The target is a bacterial protein annotated as a colicin: MKSIPHWLRIWIQSALIGEIYPSIRAIAVKFTDSKEFTLRYYLEKEPTDFDRESCSMVMTEILANTSSKEEIKKVKEECFFSDKLLRDIDVLDGLVFARREYEIEK

Our starting binder is a nanobody: EVQLVESGGGLVQPGRSLTLSCAASGSISDKYVVGWYRQAPGKQRELVAAIIGSRTKYADSVKGRFTISRDNAKNSIYLQMNSLRPEDTALYYCARPDFGGEDLTYWGQGTQVTVSS

Here is the predicted structure of the unmutated complex.
Amino acid sequence: MKSIPHWLRIWIQSALIGEIYPSIRAIAVKFTDSKEFTLRYYLEKEPTDFDRESCSMVMTEILANTSSKEEIKKVKEECFFSDKLLRDIDVLDGLVFARREYEIEK
Amino acid sequence: EVQLVESGGGLVQPGRSLTLSCAASGSISDKYVVGWYRQAPGKQRELVAAIIGSRTKYADSVKGRFTISRDNAKNSIYLQMNSLRPEDTALYYCARPDFGGEDLTYWGQGTQVTVSS
């Protein structure tokens, strides 16, 4: 996560406390030089309104730490179903959460 | 555009209660997070409570004392504040994030809550 500033890593980690639930397989983040922040959920089932609400609540908590638009200028929330192995997903600028998963076959 | 107007602030003694109201003139449907924030002089703004759909979240400092609620028929959000303390003194804002717009959040002008003997 070298492109994610330390202050943003702290805000993300704080916002995720108590917000992880079993169907979340991974959470990836991206933060661009133009200060656009992406929060992406990889889910084990098709996203529901519950999943989108959960993502929006976490984003709201992250943004509550800002003092102006100079830290984060735009945001994007993404909720995707994925059945790929976690090693094969697009991790963006890095994962902030990964569920422990076991391969049944090797 | 969404306009948000807070009301219900005032001067109260410690241990008393207040209800803040936030009336909206635009859509604040259940799909948007709406929250109450506060800022005391010389301090950073903090999220006090947020609601989306039936889900709520509270700052640790207010859990068990404050309750956020939504009335869709009145297009309004409320904050019930019980067992008020001097450290709850602040300007209280209602806000709705607008993650797709130029501004990330629609803000009200705020209502002052002062807890003092």
């Amino acid at each position: 996560m070298k492109s994610i500033p330390h202050w943003l890593r702290i805000w993300i980690q704080s916002a995720l406390i108590g917000e992880i639930y079993p169907s979340i397989r991974a959470i990836a983040v991206k933060f661009t030089d133009s200060k656009e922040f992406t929060l992406r959920y990889y889910l084990e089932k098709e996203p529901t309104d519950f999943d989108r609400e959960s993502c929006s609540m976490v984003m709201t908590e992250i943004l509550a730490n800002t003092s102006s638009k100079e830290e984060i200028k735009k945001v994007k929330e993404e909720c995707f179903f994925s059945d790929k192995l976690l090693r094969d997903i697009d991790v963006l600028d890095g994962l902030v959460f990964a569920r422990r998963e076991y391969e049944i076959e090797k | 555009e969404v306009q948000l107007v807070e009301s219900g602030g005032g001067l109260v003694q410690p241990g008393r209660s207040l209800t803040l109201s936030c009336a909206a003139s635009g859509s604040i449907s259940d799909k948007y997070v709406v929250g109450w924030y506060r800022q005391a002089p010389g301090k950073q703004r903090e999220l006090v409570a947020a609601i989306i759909g039936s889900r709520t979240k509270y700052a640790d400092s207010v859990k068990g004392r404050f309750t956020i609620s939504r009335d869709n028929a009145k297009n309004s959000i409320y904050l019930q504040m019980n067992s008020l303390r001097p450290e709850d003194t602040a300007l209280y804002y209602c806000a709705r994030p607008d993650f797709g717009g130029e501004d990330l959040t629609y803000w009200g002008q705020g209502t002052q809550v002062t807890v003092s003997s």

We number sequentially along each chain, without an antibody scheme. Every structure and outcome here is computed, not measured, and could be mistaken.

The site centres on a target helix running from Phe50 to Asn65. The binder's CDR2 loop meets its early turns: Ile52 lies against target Glu53, Ala50 against Met57, and Arg55 and Lys57 form salt bridges to nearby glutamates. Val33 of CDR1 covers the middle, and framework residues Tyr37 and Leu47 meet target Ala64. In CDR3, Phe99 and Leu104 reach target Leu63 and the neighbouring strand and loop, while Asp103 pairs with target Lys69.

## Step 1: position 55

We score Arg55Met, in CDR2, and the predicted verdict is beneficial. Arginine makes a salt bridge to target Glu19 and a hydrogen bond to Ser54. Methionine gives up both, stays against Phe50 and Ser54, and adds Glu53 and Met57. Binder Lys57 also loses its bridge to target Glu61, so broader packing seems to outweigh the polar losses. We carry Met55 forward.

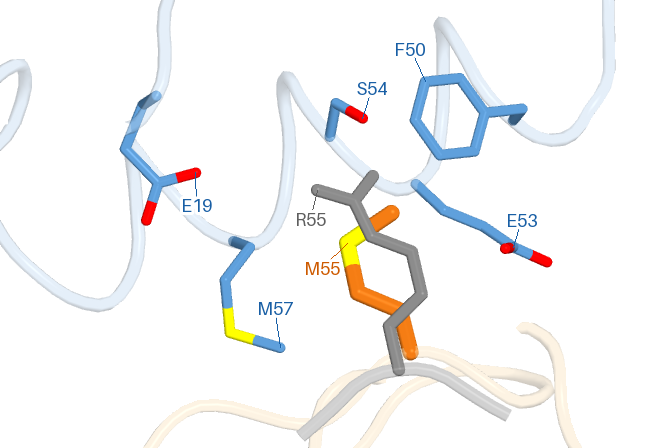
Arg55Met, with the old side chain gray, the new one orange, and target Glu19, Phe50, Glu53, Ser54 and Met57 blue. Dashes in these pictures mark polar contacts in a single prediction; a bond that most other predictions lack is treated as absent in the text.

## Step 2: position 52

The Ile52Tyr variant is predicted to associate far less readily than the running best. Isoleucine rests against target Glu53, whereas tyrosine yields no reliable model of the complex. The ring may be too bulky, but we have no contacts to check that against. Ile52 stays.

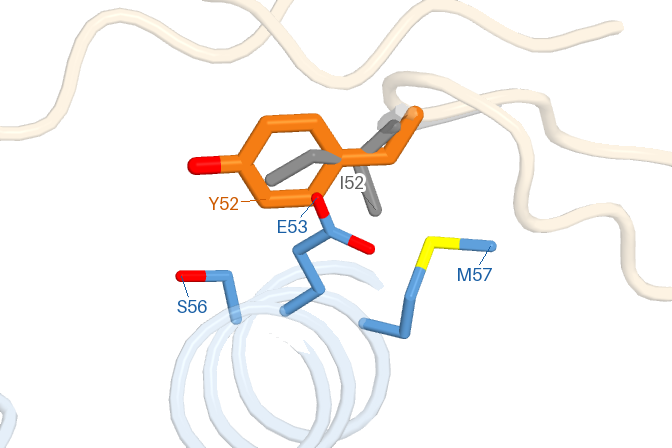
Ile52Tyr beside target Glu53, Ser56 and Met57.

## Step 3: positions 34 and 105

For this binder, Val34Met + Thr105Phe helps predicted binding. Position 34, in CDR1, has no lasting target contact before or after. In CDR3, Phe105 reaches target Leu63, which threonine did not. An aromatic ring against leucine is a plausible hydrophobic gain, though this step cannot separate the mutations. Both join the running best.

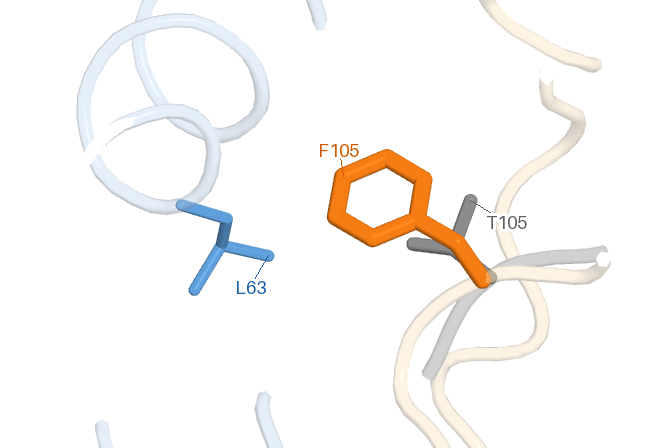
Thr105Phe with target Leu63.

## Step 4: position 56

Thr56Ile comes out as inconsequential in the prediction. This CDR2 threonine only grazes target Met57, and isoleucine makes no persistent contact, so little is at stake. We keep the running best.

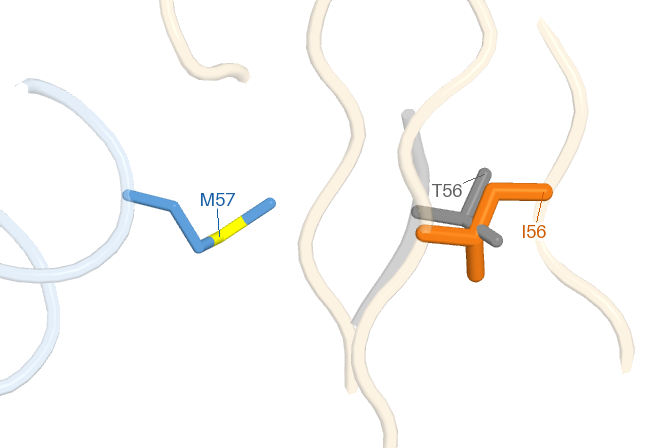
Thr56Ile near target Met57.

## Step 5: positions 55 and 105

With Met55Arg + Phe105Ala, the binder is expected to associate less readily. Arginine recovers its bonds to target Glu19 and Ser54 but leaves Glu53 and Met57, and alanine falls short of Leu63. Both mutations remove packing, so either could be responsible. We keep neither.

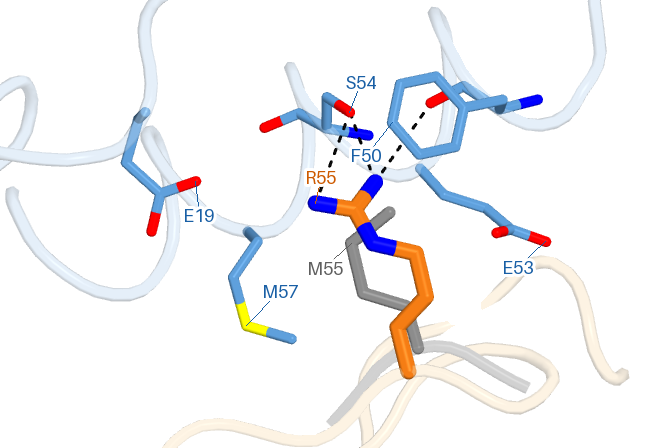
Met55Arg among target Glu19, Phe50, Glu53, Ser54 and Met57.

## Step 6: positions 56 and 104

Thr56Arg + Leu104Pro hinders modelled binding. Arg56 finds no steady partner. In CDR3, proline holds on to target Leu63 but loses leucine's contact with Ile72, and it may also constrain the loop. Binder Pro97 and Phe105 gain contacts on the helix, apparently without making up the difference. The pair is dropped.

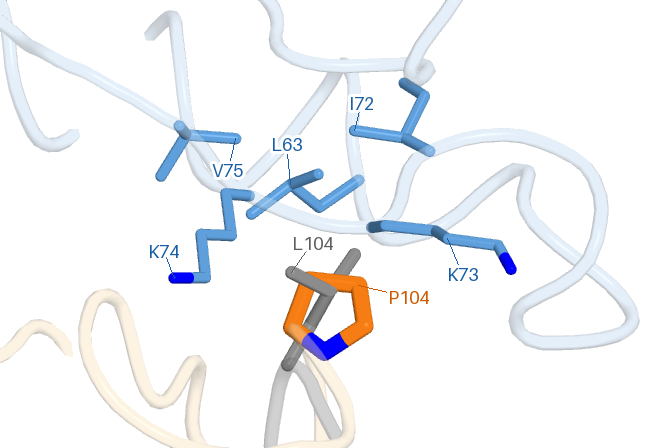
Leu104Pro with target Leu63 and Ile72 through Val75.

## Step 7: positions 55, 57 and 99

The computed verdict on Met55Asn + Lys57Asn + Phe99Val is detrimental. Asn55 merely brushes the helix, and Asn57 offers target Glu19 a hydrogen bond in place of a salt bridge. Val99 loses the ring's hold on target Met59, Leu63 and Val75. Shorter side chains thin the interface in both loops, so we cannot single out a cause. The running best stands.

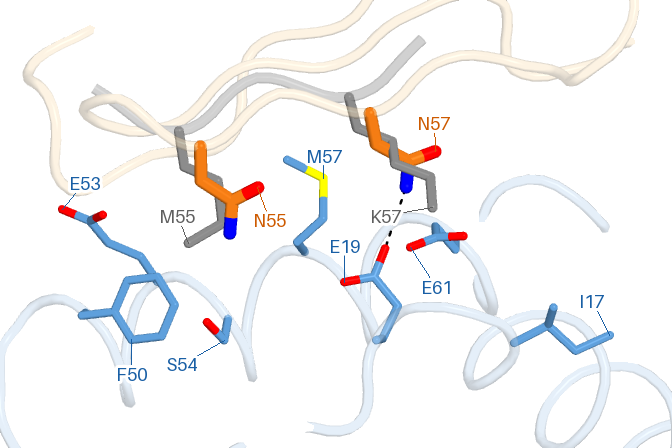
Lys57Asn and Met55Asn with target residues including Glu19, Glu53, Met57 and Glu61.

## Step 8: positions 33, 55 and 100

Val33Pro + Met55Arg + Gly100Asp is predicted to associate about as readily as the running best. Pro33 keeps target Ser56 and Met57 but loses Thr60, and Asp100 stays unengaged. This time Arg55 pairs with target Glu53. Elsewhere, binder Phe99 picks up Thr60 and binder Arg45 bonds to the backbone of Thr66. Gains may offset losses, and nothing is carried forward.

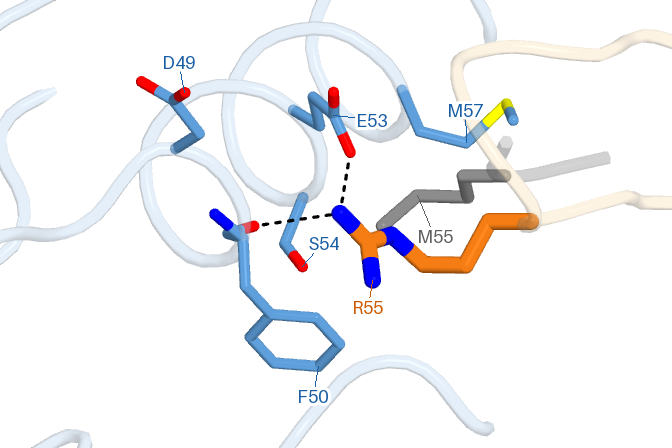
Met55Arg alongside target Asp49, Phe50, Glu53, Ser54 and Met57.

## Step 9: position 52

Ile52Gln greatly hinders predicted binding. Glutamine still lies against target Glu53, so the contacts alone do not explain the drop. Perhaps this spot needs isoleucine's branched, nonpolar shape. We retain it.

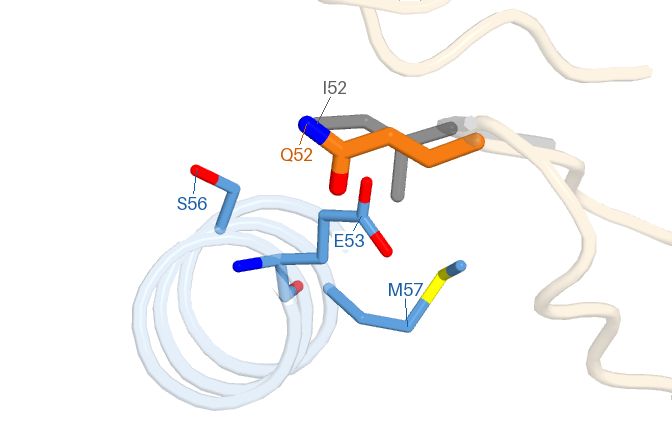
Ile52Gln with target Glu53, Ser56 and Met57.

## Step 10: position 52

We score Ile52Pro, and the prediction is strongly detrimental. Proline hardly reaches target Glu53, and binder Met55 loses target Met57, although Phe99 and Phe105 both gain Thr60. Proline's rigid backbone may disturb how CDR2 sits on the helix. The mutation is discarded.

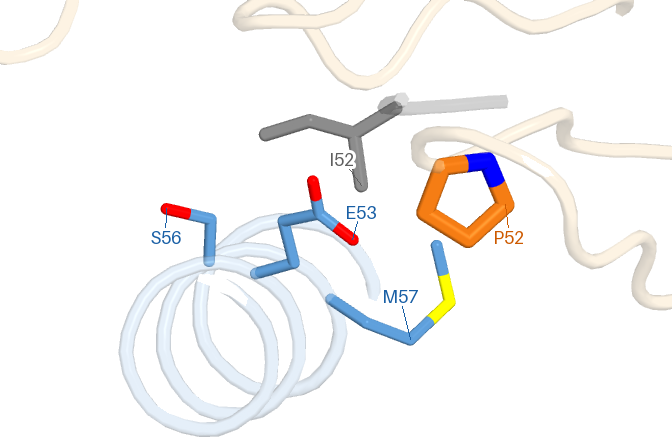
Ile52Pro near target Glu53, Ser56 and Met57.

## Step 11: positions 55 and 105

The Met55Arg + Phe105Gly variant is modelled as associating far less readily. Arg55 leaves target Glu53 and Met57 with no salt bridge in return, and glycine has no side chain to offer Leu63. The losses spread: binder Leu104 also leaves Leu63, Val33 leaves Met57, and Tyr37 leaves Ala64. Step 5 differs only in having alanine at 105 and suffers less, which suggests that glycine loosens CDR3. We keep the running best.

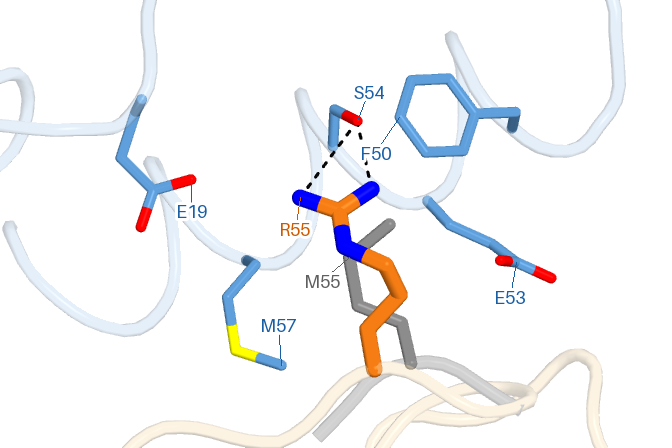
Met55Arg with target Glu19, Phe50, Glu53, Ser54 and Met57.

## Step 12: positions 33 and 101

For this binder, Val33Ile + Gly101His hinders computed binding. Although larger, Ile33 loses target Met57 while keeping Ser56 and Thr60. His101, like the glycine before it, makes no sustained contact. The cost could lie in the fit at 33 or in lost flexibility at 101. Neither is kept.

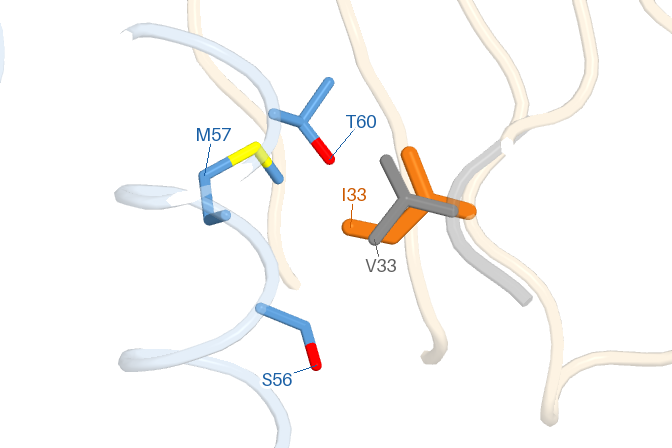
Val33Ile beside target Ser56, Met57 and Thr60.

## Step 13: positions 52 and 101

For Ile52Tyr + Gly101Tyr, the predicted verdict is strongly detrimental. The binder cannot be placed with confidence, so we have no new contacts to read. Tyr52 alone did the same in step 2 and is probably enough to account for this. We drop both.

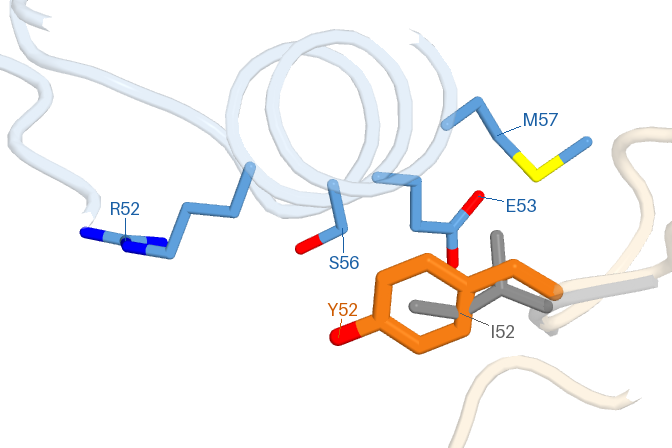
Ile52Tyr with target Arg52, Glu53, Ser56 and Met57.

## Step 14: positions 52, 55 and 99

Ile52Arg + Met55Val + Phe99Met is expected to associate far less readily than the running best. Yet the contacts look respectable. The new arginine hydrogen-bonds to target Ser56 and to the backbone of the target's own Arg52. Val55 loses only target Ser54, and Met99 keeps the ring's partners. Given the earlier single mutations, losing Ile52 is a reasonable suspect, though it is not isolated here. All three are set aside.

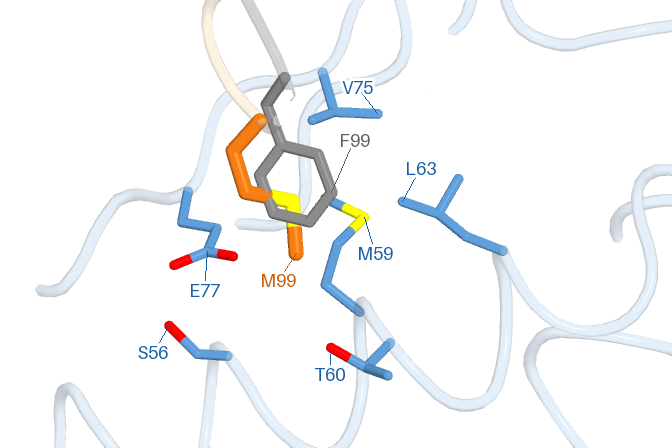
Phe99Met among target Ser56, Met59, Thr60, Leu63, Val75 and Glu77.

## Step 15: positions 55 and 104

Met55Arg + Leu104Trp hinders binding in the prediction. Tryptophan keeps target Leu63 and Ile72, spreads over Lys69 and Lys73 through Val75, and adds hydrogen bonds to the target backbone. Meanwhile, Arg55 trades most of methionine's packing for the bridge to target Glu19, and binder Phe99 loses target Met59. Either mutation could carry the cost, and we take neither.

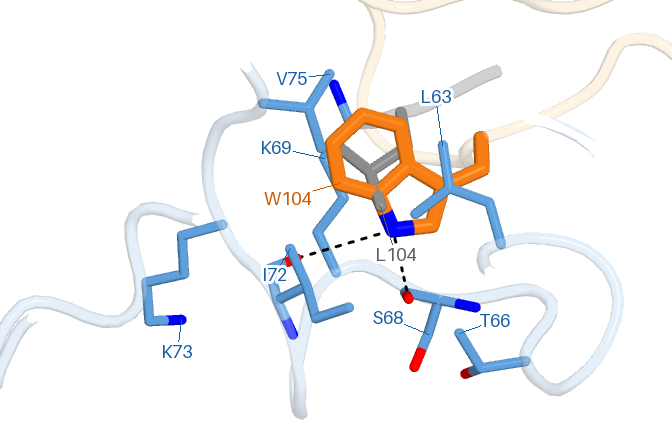
Leu104Trp with target residues including Leu63, Lys69, Ile72 and Val75.

## Step 16: positions 54, 56 and 97

We score Ser54Glu + Thr56Ile + Pro97Asp, and the computed verdict is beneficial. The mutated residues explain little directly: Glu54 skims target Glu53, Ile56 grazes Met57 as threonine did, and position 97 still has no steady partner. Elsewhere, binder Phe99 gains target Ser56 and Thr60, while Val33 loses Met57 and Tyr37 loses Ala64.

The benefit may come from the loops settling differently. Thr56Ile alone was neutral, which points to the other mutations or to the combination. All three enter the running best.

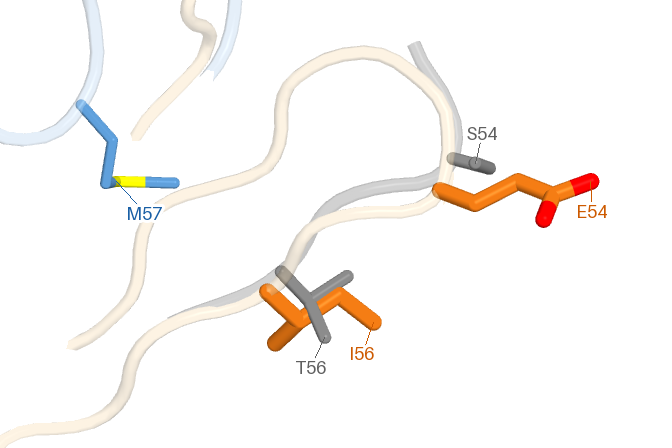
Thr56Ile and Ser54Glu, shown with target Met57.

## Step 17: positions 56, 99 and 102

The Ile56Leu + Phe99Ile + Glu102Tyr variant is predicted to associate less readily than this new running best. Position 56 remains marginal, and the backbone hydrogen bond from 102 to target Lys69 survives. Ile99 keeps target Val75 and Glu77 but loses Ser56, Met59, Thr60 and Leu63. That retreat from the helix is the likeliest cause, though we cannot separate it from the other changes. None is kept.

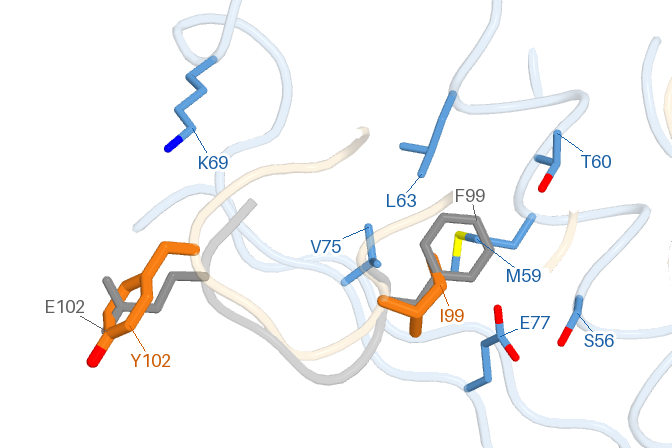
Phe99Ile and Glu102Tyr with target residues including Met59, Leu63, Lys69, Val75 and Glu77.

## Step 18: position 104

On its own, Leu104Trp hinders modelled binding. Leucine now touches target Leu63, Lys74 and Val75. Tryptophan gives up Lys74, adds Thr66, Lys69 and Ile72, and hydrogen-bonds to the backbone of Lys73. A wider footprint need not be a better one, and the large ring may strain the loop. Leu104 stays.

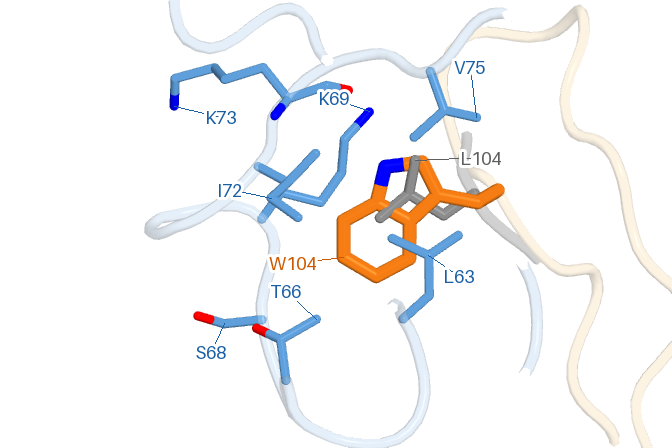
Leu104Trp among target residues including Leu63, Thr66, Lys69, Ile72 and Lys73.

## Step 19: position 51

The prediction for Ile51Tyr is strongly detrimental. This CDR2 isoleucine scarcely meets target Met57, and tyrosine has no stable contact, yet the whole binder shifts. Its Met55 loses target Glu53 and Ser54, and its Val33 loses Thr60. New contacts, from binder Lys31 to Asp49 and from Tyr37 to Thr60 and Ala64, appear not to compensate. Ile51 probably supports the loop from within, and we keep it.

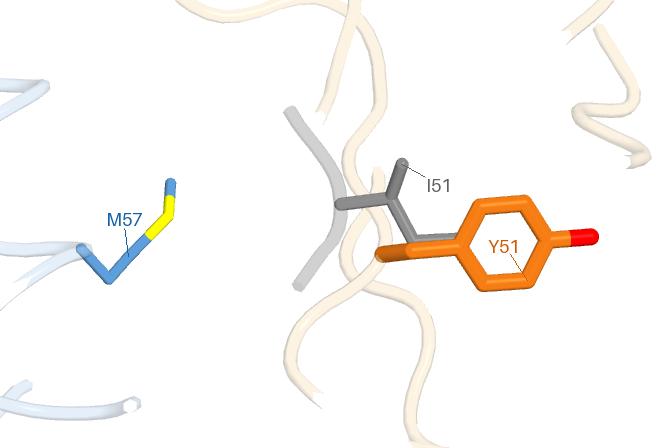
Ile51Tyr near target Met57.

## What this target wants

The best design overall comes from step 16 and is predicted to bind far better than the start. It carries Val34Met + Ser54Glu + Arg55Met + Thr56Ile + Pro97Asp + Thr105Phe, and its interface is modelled with confidence.

Its sequence is: EVQLVESGGGLVQPGRSLTLSCAASGSISDKYVMGWYRQAPGKQRELVAAIIGEMIKYADSVKGRFTISRDNAKNSIYLQMNSLRPEDTALYYCARDDFGGEDLFYWGQGTQVTVSS

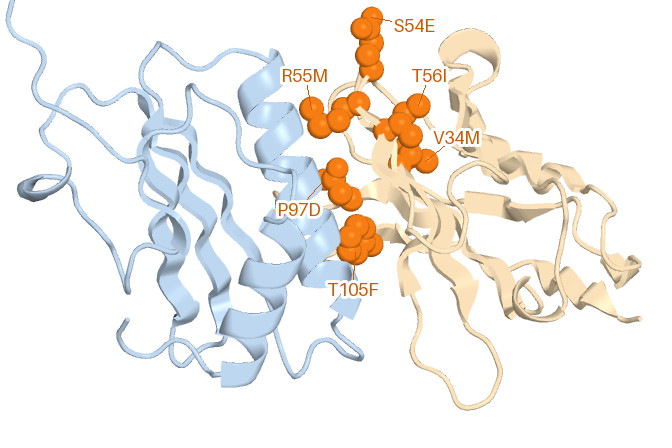
The whole final complex, with the target pale blue, the binder pale orange, and side chains that differ from the start as orange spheres.

The predictions favor nonpolar packing along the target helix, flanked by charge pairs. In CDR2, they favor isoleucine at 52, against target Glu53, and methionine at 55, across Phe50, Glu53, Ser54 and Met57. Binder Val33, Ala50 and Leu47 continue that cover toward target Ala64.

In CDR3, they favor hydrophobic side chains gathered around target Leu63: phenylalanine at 99 spanning helix and strand, leucine at 104, and phenylalanine at 105. The evidence for both rings comes from combined mutations. On the flanks, binder Lys57 pairs with target Glu19 and Glu61, and binder Asp103 with target Lys69, though neither is tested alone.

The predictions argue against replacing Ile52, where every alternative tried fares far worse, and against tyrosine at 51 or tryptophan at 104. Combinations that shrink the rings at 99 or 105 also lose ground. On this surface, extra hydrogen bonds or a larger footprint do not guarantee better predicted binding, and the safer choice is a nonpolar side chain that fits while preserving the shape of its loop.